# Side-chain replacements in a minibinder for a Burkholderia PAAR domain protein

The starting design is a 66-residue minibinder with three strands and a helix. It lies against a PAAR domain-containing protein from the Burkholderia cepacia complex. Nothing here comes from the laboratory: every structure and outcome is a computed prediction.

Target sequence: MTTFYAVVAGDPLDSGGYVLDGGNGGTIAGDDGTRRRIAFVGQWAWCSTCESVGTIEAAPGAPANGPMRDFAHAGRIQALSNDWVRCRCERAPRIVSRYGRKWKIEAPGCDTGYTDASRGCVIRL

Starting binder sequence: GKILFKFKFYLDDGEDLIPKEAEIIASENASNEEIYKAAYERAKLYLKKYKAINVFINQAVEIKRV

Modelled complex:
């Protein structure tokens, strides 16, 4: 069982900088009650080390089960703690979930069967 | 045959993410993508009803073979 956390606008990168506000989407509250927009893979983050805007990418091994999927925007998936930012840095910075940690995803992985590892997760019993 | 799936989704009203559940029926031979597309089409009906701006699909679970 591995715990992942939502990423929200304002969450820091381990290289400095922060996830940018996408301007469209619902919010979740942080520990101080401040609501911030939930972020998705493909949205943007500012990296202060290389001074560029990068694109959020799912980390290797990110869970298939639990993240939300946005089919209005090419099926992009909810961004999670430790996701990468593809900026100009040689080593992609990782996102440190700080302000949306009340949204947890405890994802043991999706059982997609042996022949189909499609996007999203369908649990067949 | 057919399978009844329950799926979870979130209504995005521009401010909050509101959890919802609904059901779809799909062929026992449907691919995961076909099931997700059906879930999305079903969830889109909630956009007008709840004045929402988007829906996000979470996961689907088989609950009954029909």
């Amino acid at each position: 069982m591995t715990t992942f956390y939502a990423v929200v606008a304002g969450d820091p990168l381990d290289s400095g900088g922060y996830v940018l506000d996408g301007g469209n989407g619902g919010t979740i509250a942080g520990d101080d009650g401040t609501r911030r927009r939930i972020a998705f893979v493909g949205q943007w983050a500012w990296c202060s080390t290389c001074e560029s805007v990068g694109t959020i990418e799912a980390a290797p091994g990110a869970p298939a089960n639990g993240p939300m999927r946005d089919f209005a925007h090419a099926g992009r998936i909810q961004a999670l703690s430790n996701d990468w930012v593809r900026c100009r840095c040689e080593r992609a910075p990782r996102i440190v979930s700080r302000y949306g940690r009340k949204w947890k995803i405890e994802a043991p992985g999706c059982d997609t069967g042996y022949t189909d590892a499609s996007r999203g997760c369908v649990i067949r019993l | 045959g057919k399978i009844l799936f329950k799926f979870k989704f979130y209504l995005d009203d521009g401010e909050d993410l509101i959890p919802k559940e609904a059901e779809i029926i799909a062929s026992e031979n449907a691919s995961n993508e076909e099931i997700y597309k059906a879930a999305y089409e079903r969830a889109k009906l909630y956009l007008k009803k709840y004045k929402a701006i988007n829906v996000f699909i979470n996961q689907a679970v088989e609950i009954k073979r029909v």

The binder's third strand makes backbone hydrogen bonds to target Arg69, Cys121 and Ile123, and its helix rests on target Phe71 and Val122. Binder Tyr10, Leu17 and Phe56 cover a hydrophobic patch formed by target Ile38, Phe40, Met68 and Trp103, while a binder loop reaches target Thr27 and Arg35.

All replacements are in the binder. Each design is compared with the parent sequence, meaning the best one so far.

## Design 1: Y10N/N54L/F56W

Tyr10, in the first strand, rests on target Met68 and Trp103. In the third strand, Asn54 hydrogen-bonds to target Asp70, and Phe56 lies against target Phe40, Met68, Arg69 and Asp70. Is Y10N/N54L/F56W predicted to be the better binder?

Prediction: No, far worse, with no dependable placement on the target. Lost hydrophobic contact, a missing hydrogen bond or crowding by tryptophan could each contribute.

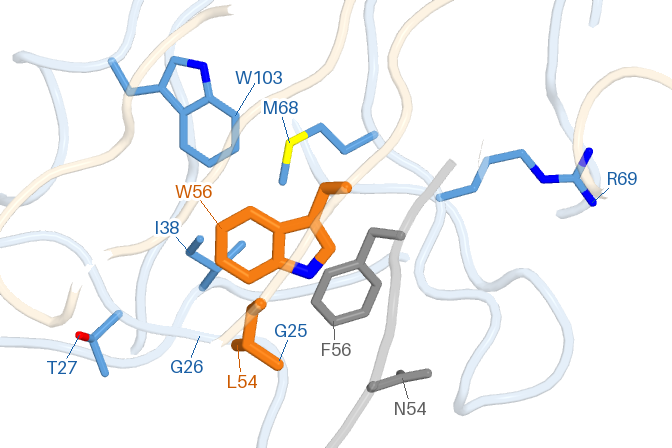
F56W and N54L near target Ile38, Met68, Arg69 and Trp103, with old side chains gray, new ones orange and target residues blue. Throughout, dashed lines are the polar contacts of just the one model drawn; the description keeps to bonds found in a majority of the models.

## Design 2: Y10V

Here only Tyr10 changes, trading its ring against target Met68 and Trp103 for a small branched side chain. Does Y10V improve or worsen predicted binding?

Prediction: It worsens it greatly, and the binder's position becomes uncertain. Valine offers less surface than tyrosine, which may matter in this particular sequence.

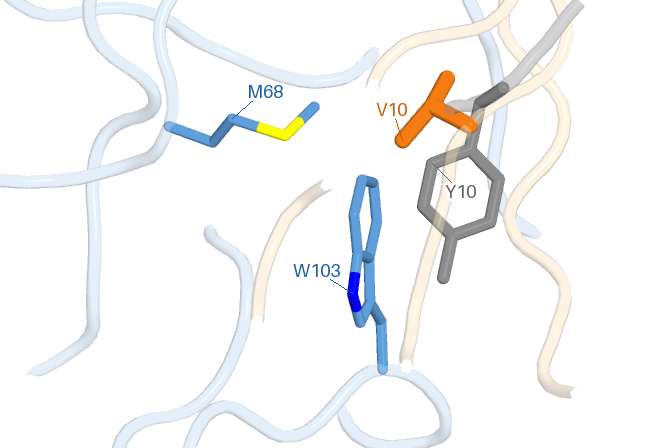
Y10V beside target Met68 and Trp103.

## Design 3: Y10D/I53V

Aspartate replaces Tyr10 beside target Met68 and Trp103. Valine replaces Ile53, a third-strand residue with no steady target contact. Does Y10D/I53V sacrifice predicted binding strength?

Prediction: Yes, a great deal, and no reliable complex emerges. Burying a carboxylate against hydrophobic residues is probably costly, though I53V may share the blame.

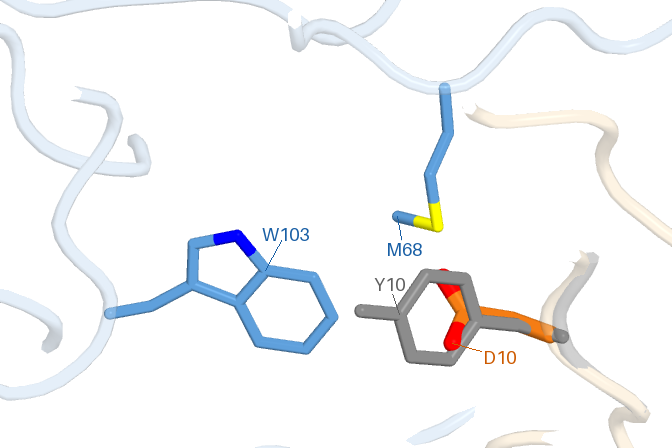
Y10D near target Met68 and Trp103, with the variant laid onto the parent's pose.

## Design 4: G14T

Gly14, in the loop after the first strand, only grazes target Gly25 and Arg37. How does G14T affect the computed favourability of binding?

Prediction: It falls steeply, leaving the docking unresolved. Glycine allows backbone angles that are difficult for branched threonine, so the loop's shape may be what suffers.

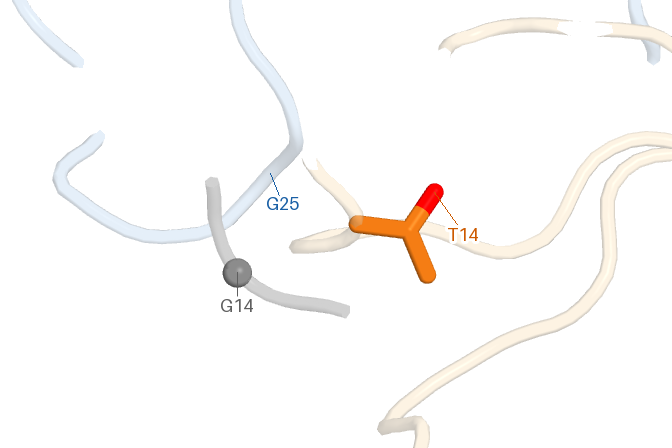
G14T near target Gly25, with the variant laid onto the parent's pose.

## Design 5: E15Q

Glu15, in the same loop, hydrogen-bonds to target Thr27 through its backbone. What is the predicted binding outcome of E15Q?

Prediction: An improvement. Gln15 keeps those bonds, and elsewhere binder Phe5 gains contact with target Arg124. Removing one charge from an acidic loop may help, but the local contacts do not explain the gain. E15Q joins the parent sequence.

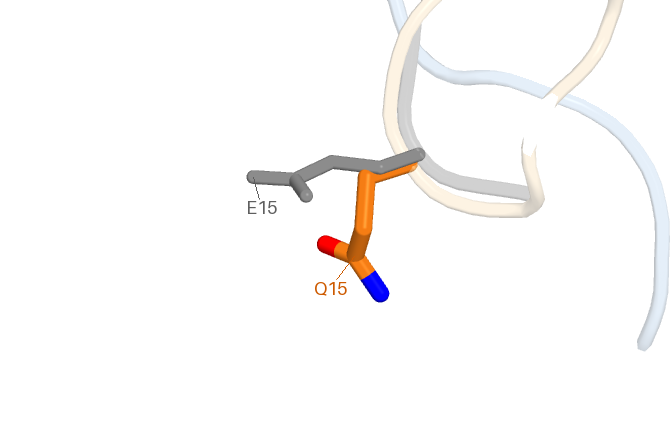
E15Q, with no target residue close enough to be drawn.

## Design 6: V55W/N58W

In the third strand, Val55 brushes target Arg69, and Asn58 hydrogen-bonds to the backbone of target Gly66. Is V55W/N58W expected to hold the target as well as the parent sequence does?

Prediction: No, far less well, and its placement is unreliable. Two bulky rings may keep this strand from lying close to the target, although neither is tested alone.

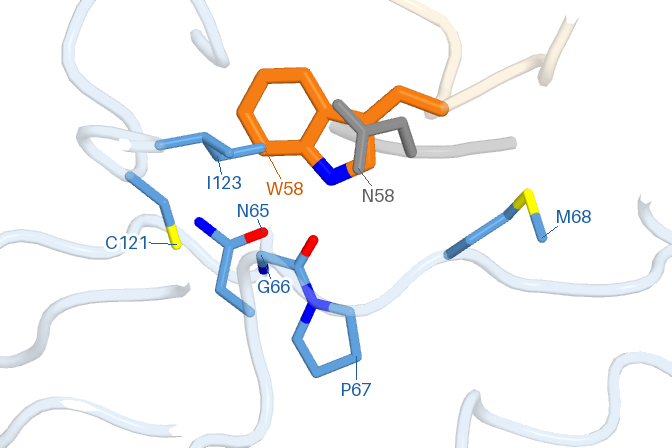
N58W near target Asn65, Gly66, Pro67 and Met68.

## Design 7: L17D/E28L

Leu17, in the second strand, nestles against target Gly26, Ile38 and Trp103. In the parent sequence, loop residue Glu28 makes a backbone hydrogen bond to target Arg124. Is L17D/E28L predicted to bind better?

Prediction: No, much worse, with no convincing bound arrangement. A charge in the hydrophobic patch is a likely cause, but losing the acid near target Arg124 could also count.

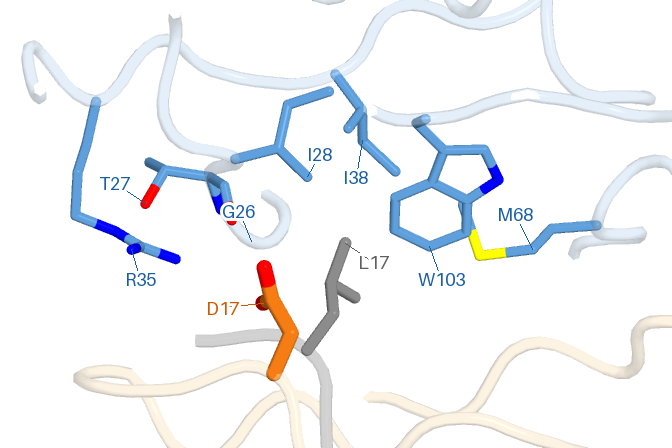
L17D near target Gly26, Ile38 and Trp103, with the variant laid onto the parent's pose.

## Design 8: E28N/E62V

Glu28 has its backbone bond to target Arg124, while Glu62, in the third strand, lightly touches target Val122 and Arg124. Does E28N/E62V improve or worsen modelled binding?

Prediction: It worsens it greatly, and the binder shifts. Asn28 has no steady contact, and Val62 only grazes target Val122. Binder Phe5 and Ala30 also lose their contacts with target Arg124. Removing two acids may weaken the attraction to that arginine.

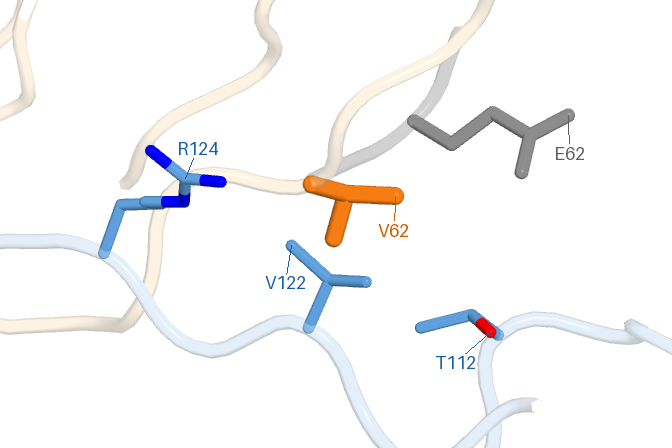
E62V near target Thr112, Val122 and Arg124.

## Design 9: E28D/K37L/I57T

Glu28 bonds to target Arg124 through its backbone, and Lys37, in the helix, has no steady partner on the target. Ile57, in the third strand, pairs its backbone with target Arg69 and leans on target Phe71. Does E28D/K37L/I57T sacrifice predicted binding strength?

Prediction: Yes, heavily, and the binder finds no well-defined position. Smaller, more polar threonine may cover target Phe71 poorly, but the three effects cannot be separated.

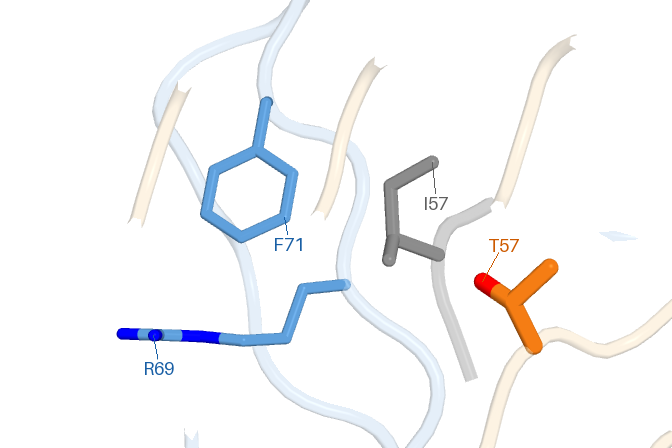
I57T beside target Arg69 and Phe71.

## Design 10: D16F/F56I/E62Y

Asp16, in the loop, forms a salt bridge with target Arg35. Phe56 contacts target Phe40, Met68 and Asp70, and Glu62 skims target Val122 and Arg124. How does D16F/F56I/E62Y affect the computed favourability of binding?

Prediction: It drops sharply, and the modelled complex is unreliable. The design gives up two acids near target arginines and a well-packed ring, any of which might matter.

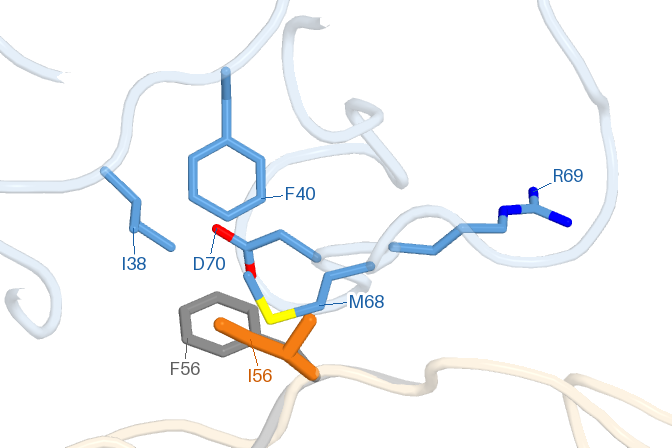
F56I near target Phe40, Met68 and Asp70, with the variant laid onto the parent's pose.

## Design 11: Y10V/Q15Y/K37Q

Tyr10 rests on target Met68 and Trp103, Gln15 holds target Thr27 through its backbone, and Lys37 lacks a steady target contact. What is the predicted binding outcome of Y10V/Q15Y/K37Q?

Prediction: An improvement. Val10 still reaches both target residues. Tyr15 keeps the backbone bonds and lies against target Arg35, while Gln37 grazes target Phe71. Binder Ala60 gains contact with target Val122, and binder Phe5 loses target Arg124.

An aromatic ring can pair favourably with arginine, which may help here, though Q15Y is not isolated. Y10V fared badly alone in the starting design, so its effect evidently depends on the surrounding sequence. All three replacements are carried forward.

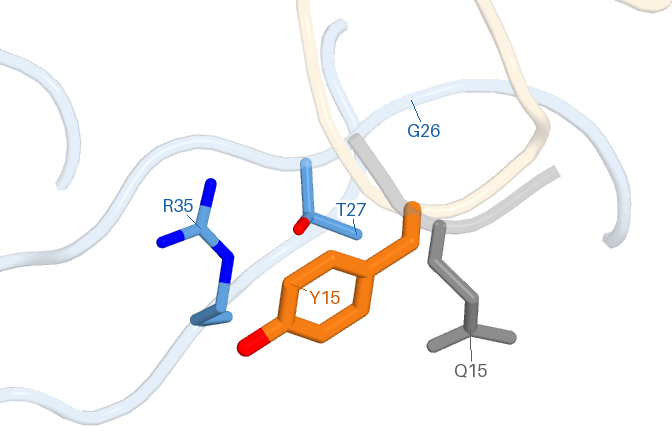
Q15Y beside target Gly26, Thr27 and Arg35.

## Design 12: V10Y/N32D/Y40F

Val10 touches target Met68 and Trp103. In the helix, Asn32 contacts target Val122 and hydrogen-bonds to target Arg124, while Tyr40 meets target Phe71. Is V10Y/N32D/Y40F expected to hold the target as well as before?

Prediction: No, far less well, with no trustworthy docking. Tyr10 was accommodated in earlier parents, which casts some suspicion on the new charge beside target Val122 or the hydroxyl lost at position 40. The cause remains open.

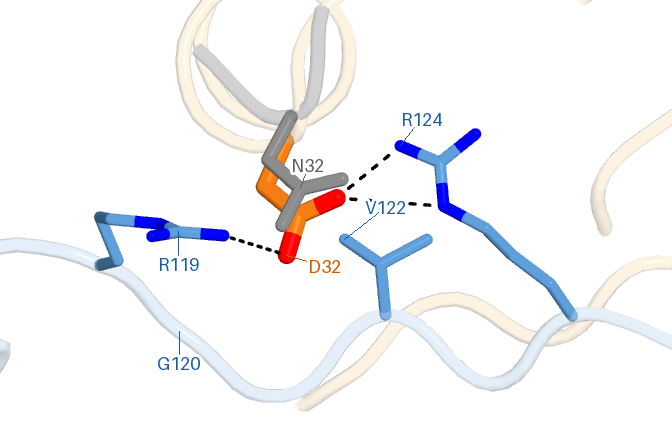
N32D near target Arg119, Val122 and Arg124.

## Design 13: F56V

Phe56 spreads its ring across target Phe40, Met68, Arg69 and Asp70. Is F56V predicted to be the better binder?

Prediction: No, far worse, and its position is no longer well defined. Valine probably leaves this site underfilled. The designs carrying isoleucine or tryptophan here also fared badly, albeit with other replacements, which is consistent with a close fit to phenylalanine.

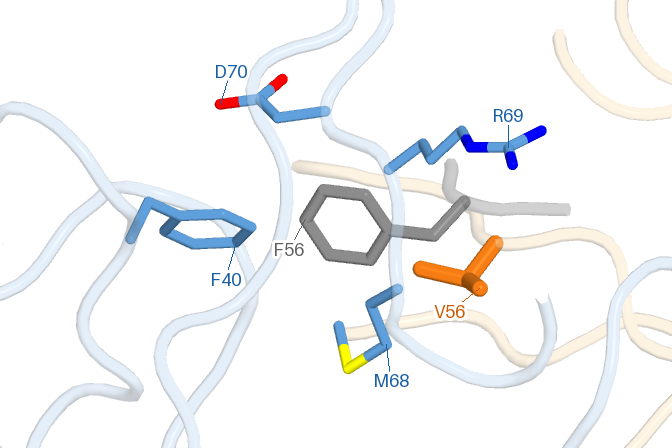
F56V beside target Phe40, Met68, Arg69 and Asp70.

## Design 14: A22G/A60M

Ala22, in the second strand, has no steady target contact. Ala60, in the third, touches target Val122 and pairs its backbone with target Ile123. Does A22G/A60M improve or worsen predicted binding?

Prediction: It improves it. Met60 keeps both interactions, and Gly22 remains without a steady contact. Binder Glu62 gains a salt bridge with target Arg124, while binder Tyr36 loses a hydrogen bond to target Asn65. Methionine may cover target Val122 more fully, but a contribution from A22G cannot be excluded. Both enter the parent sequence.

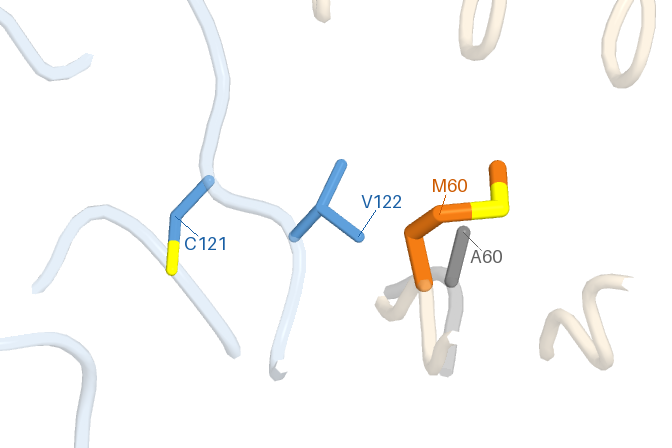
A60M beside target Cys121 and Val122.

## Design 15: I53V

In the current parent sequence, Ile53 just brushes target Asn24 and Gly25. Does I53V sacrifice predicted binding strength?

Prediction: Yes, by a wide margin. Val53 makes no steady target contact, but so faint a lost touch hardly explains so large an effect.

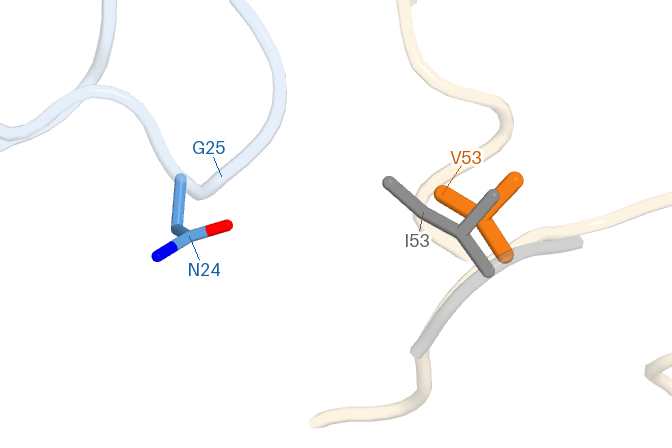
I53V near target Asn24 and Gly25.

## Design 16: D16P

Asp16 pairs its charge with target Arg35, right beside the backbone bonds made by binder Tyr15. How does D16P affect the computed favourability of binding?

Prediction: It goes far down. Pro16 has no steady contact, binder Tyr15 loses its bonds to target Thr27, and binder Asp12 stops resting on target Gly25. Besides removing the salt bridge, proline probably bends the loop out of register.

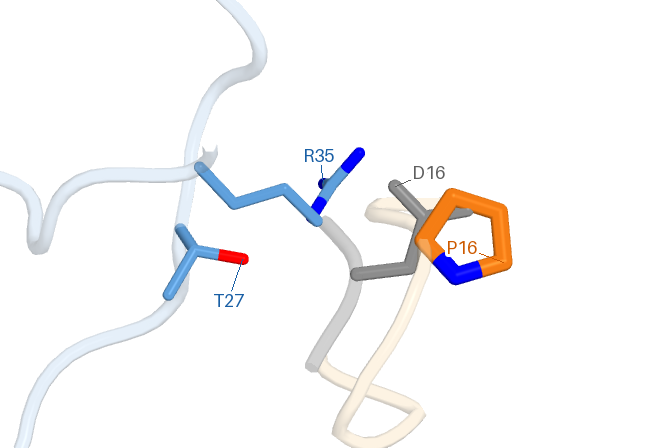
D16P near target Thr27 and Arg35.

## Design 17: V10L/E33I/E62Q

Val10 contacts target Met68 and Trp103, and Glu33, in the helix, grazes target Arg119. Glu62 pairs its backbone with target Ile123 and forms a salt bridge with target Arg124. What is the predicted binding outcome of V10L/E33I/E62Q?

Prediction: A large reduction, with no dependable bound position. Neutralising two acids near target arginines is a plausible reason, though leucine at position 10 may also fit differently.

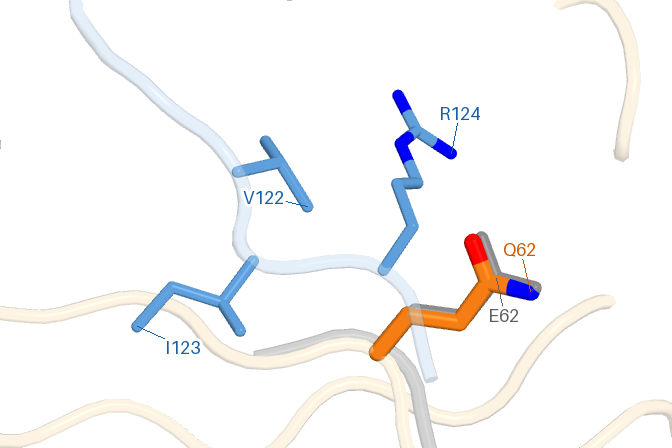
E62Q near target Val122, Ile123 and Arg124, with the variant laid onto the parent's pose.

## The resulting sequence

Design 14 is the best overall, differing from the start by Y10V/E15Y/A22G/K37Q/A60M. It is predicted to bind far better than the starting design, and its interface is modelled with confidence.

Final binder sequence: GKILFKFKFVLDDGYDLIPKEGEIIASENASNEEIYQAAYERAKLYLKKYKAINVFINQMVEIKRV

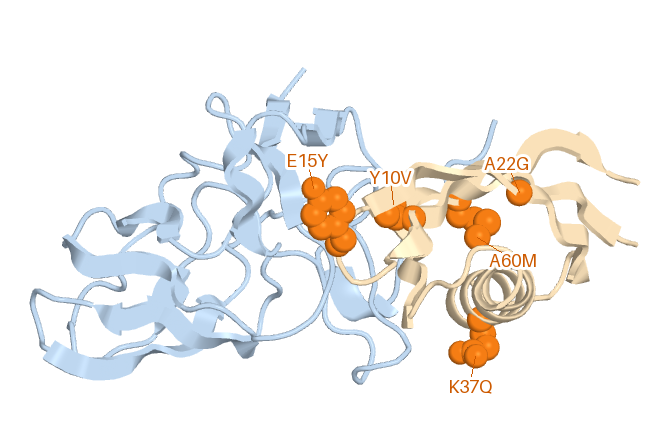
The whole final complex, with the target pale blue, the binder pale orange and the side chains that differ from the start as orange spheres.

## What this target wants from a binder

The predictions favor a binder strand whose backbone pairs with target Gly66, Arg69 and Ile123, with hydrophobic side chains alongside. Phe56 has the most direct support, covering target Phe40 and Met68. Binder Val10 and Leu17 complete the patch around target Trp103. Binder Tyr36, Tyr40 and Ile57 meet target Phe71, while binder Phe5 and Met60 cover target Val122.

At the edges, the favored design answers target arginines with acidic, aromatic or hydrogen-bonding groups. Binder Asp16 and Tyr15 engage target Arg35, and binder Glu62 and Asn32 engage target Arg124. The loop also needs to keep its backbone bonds to target Thr27.

The predictions argue against threonine at binder position 14, proline at 16, and valine at 53 or 56. Less directly, since these come from combined replacements, they discourage polar residues at 10 or 17, paired tryptophans at 55 and 58, and losing the acid at 62. Position 10 shows that a replacement disfavored in one sequence can belong to an improved design in another.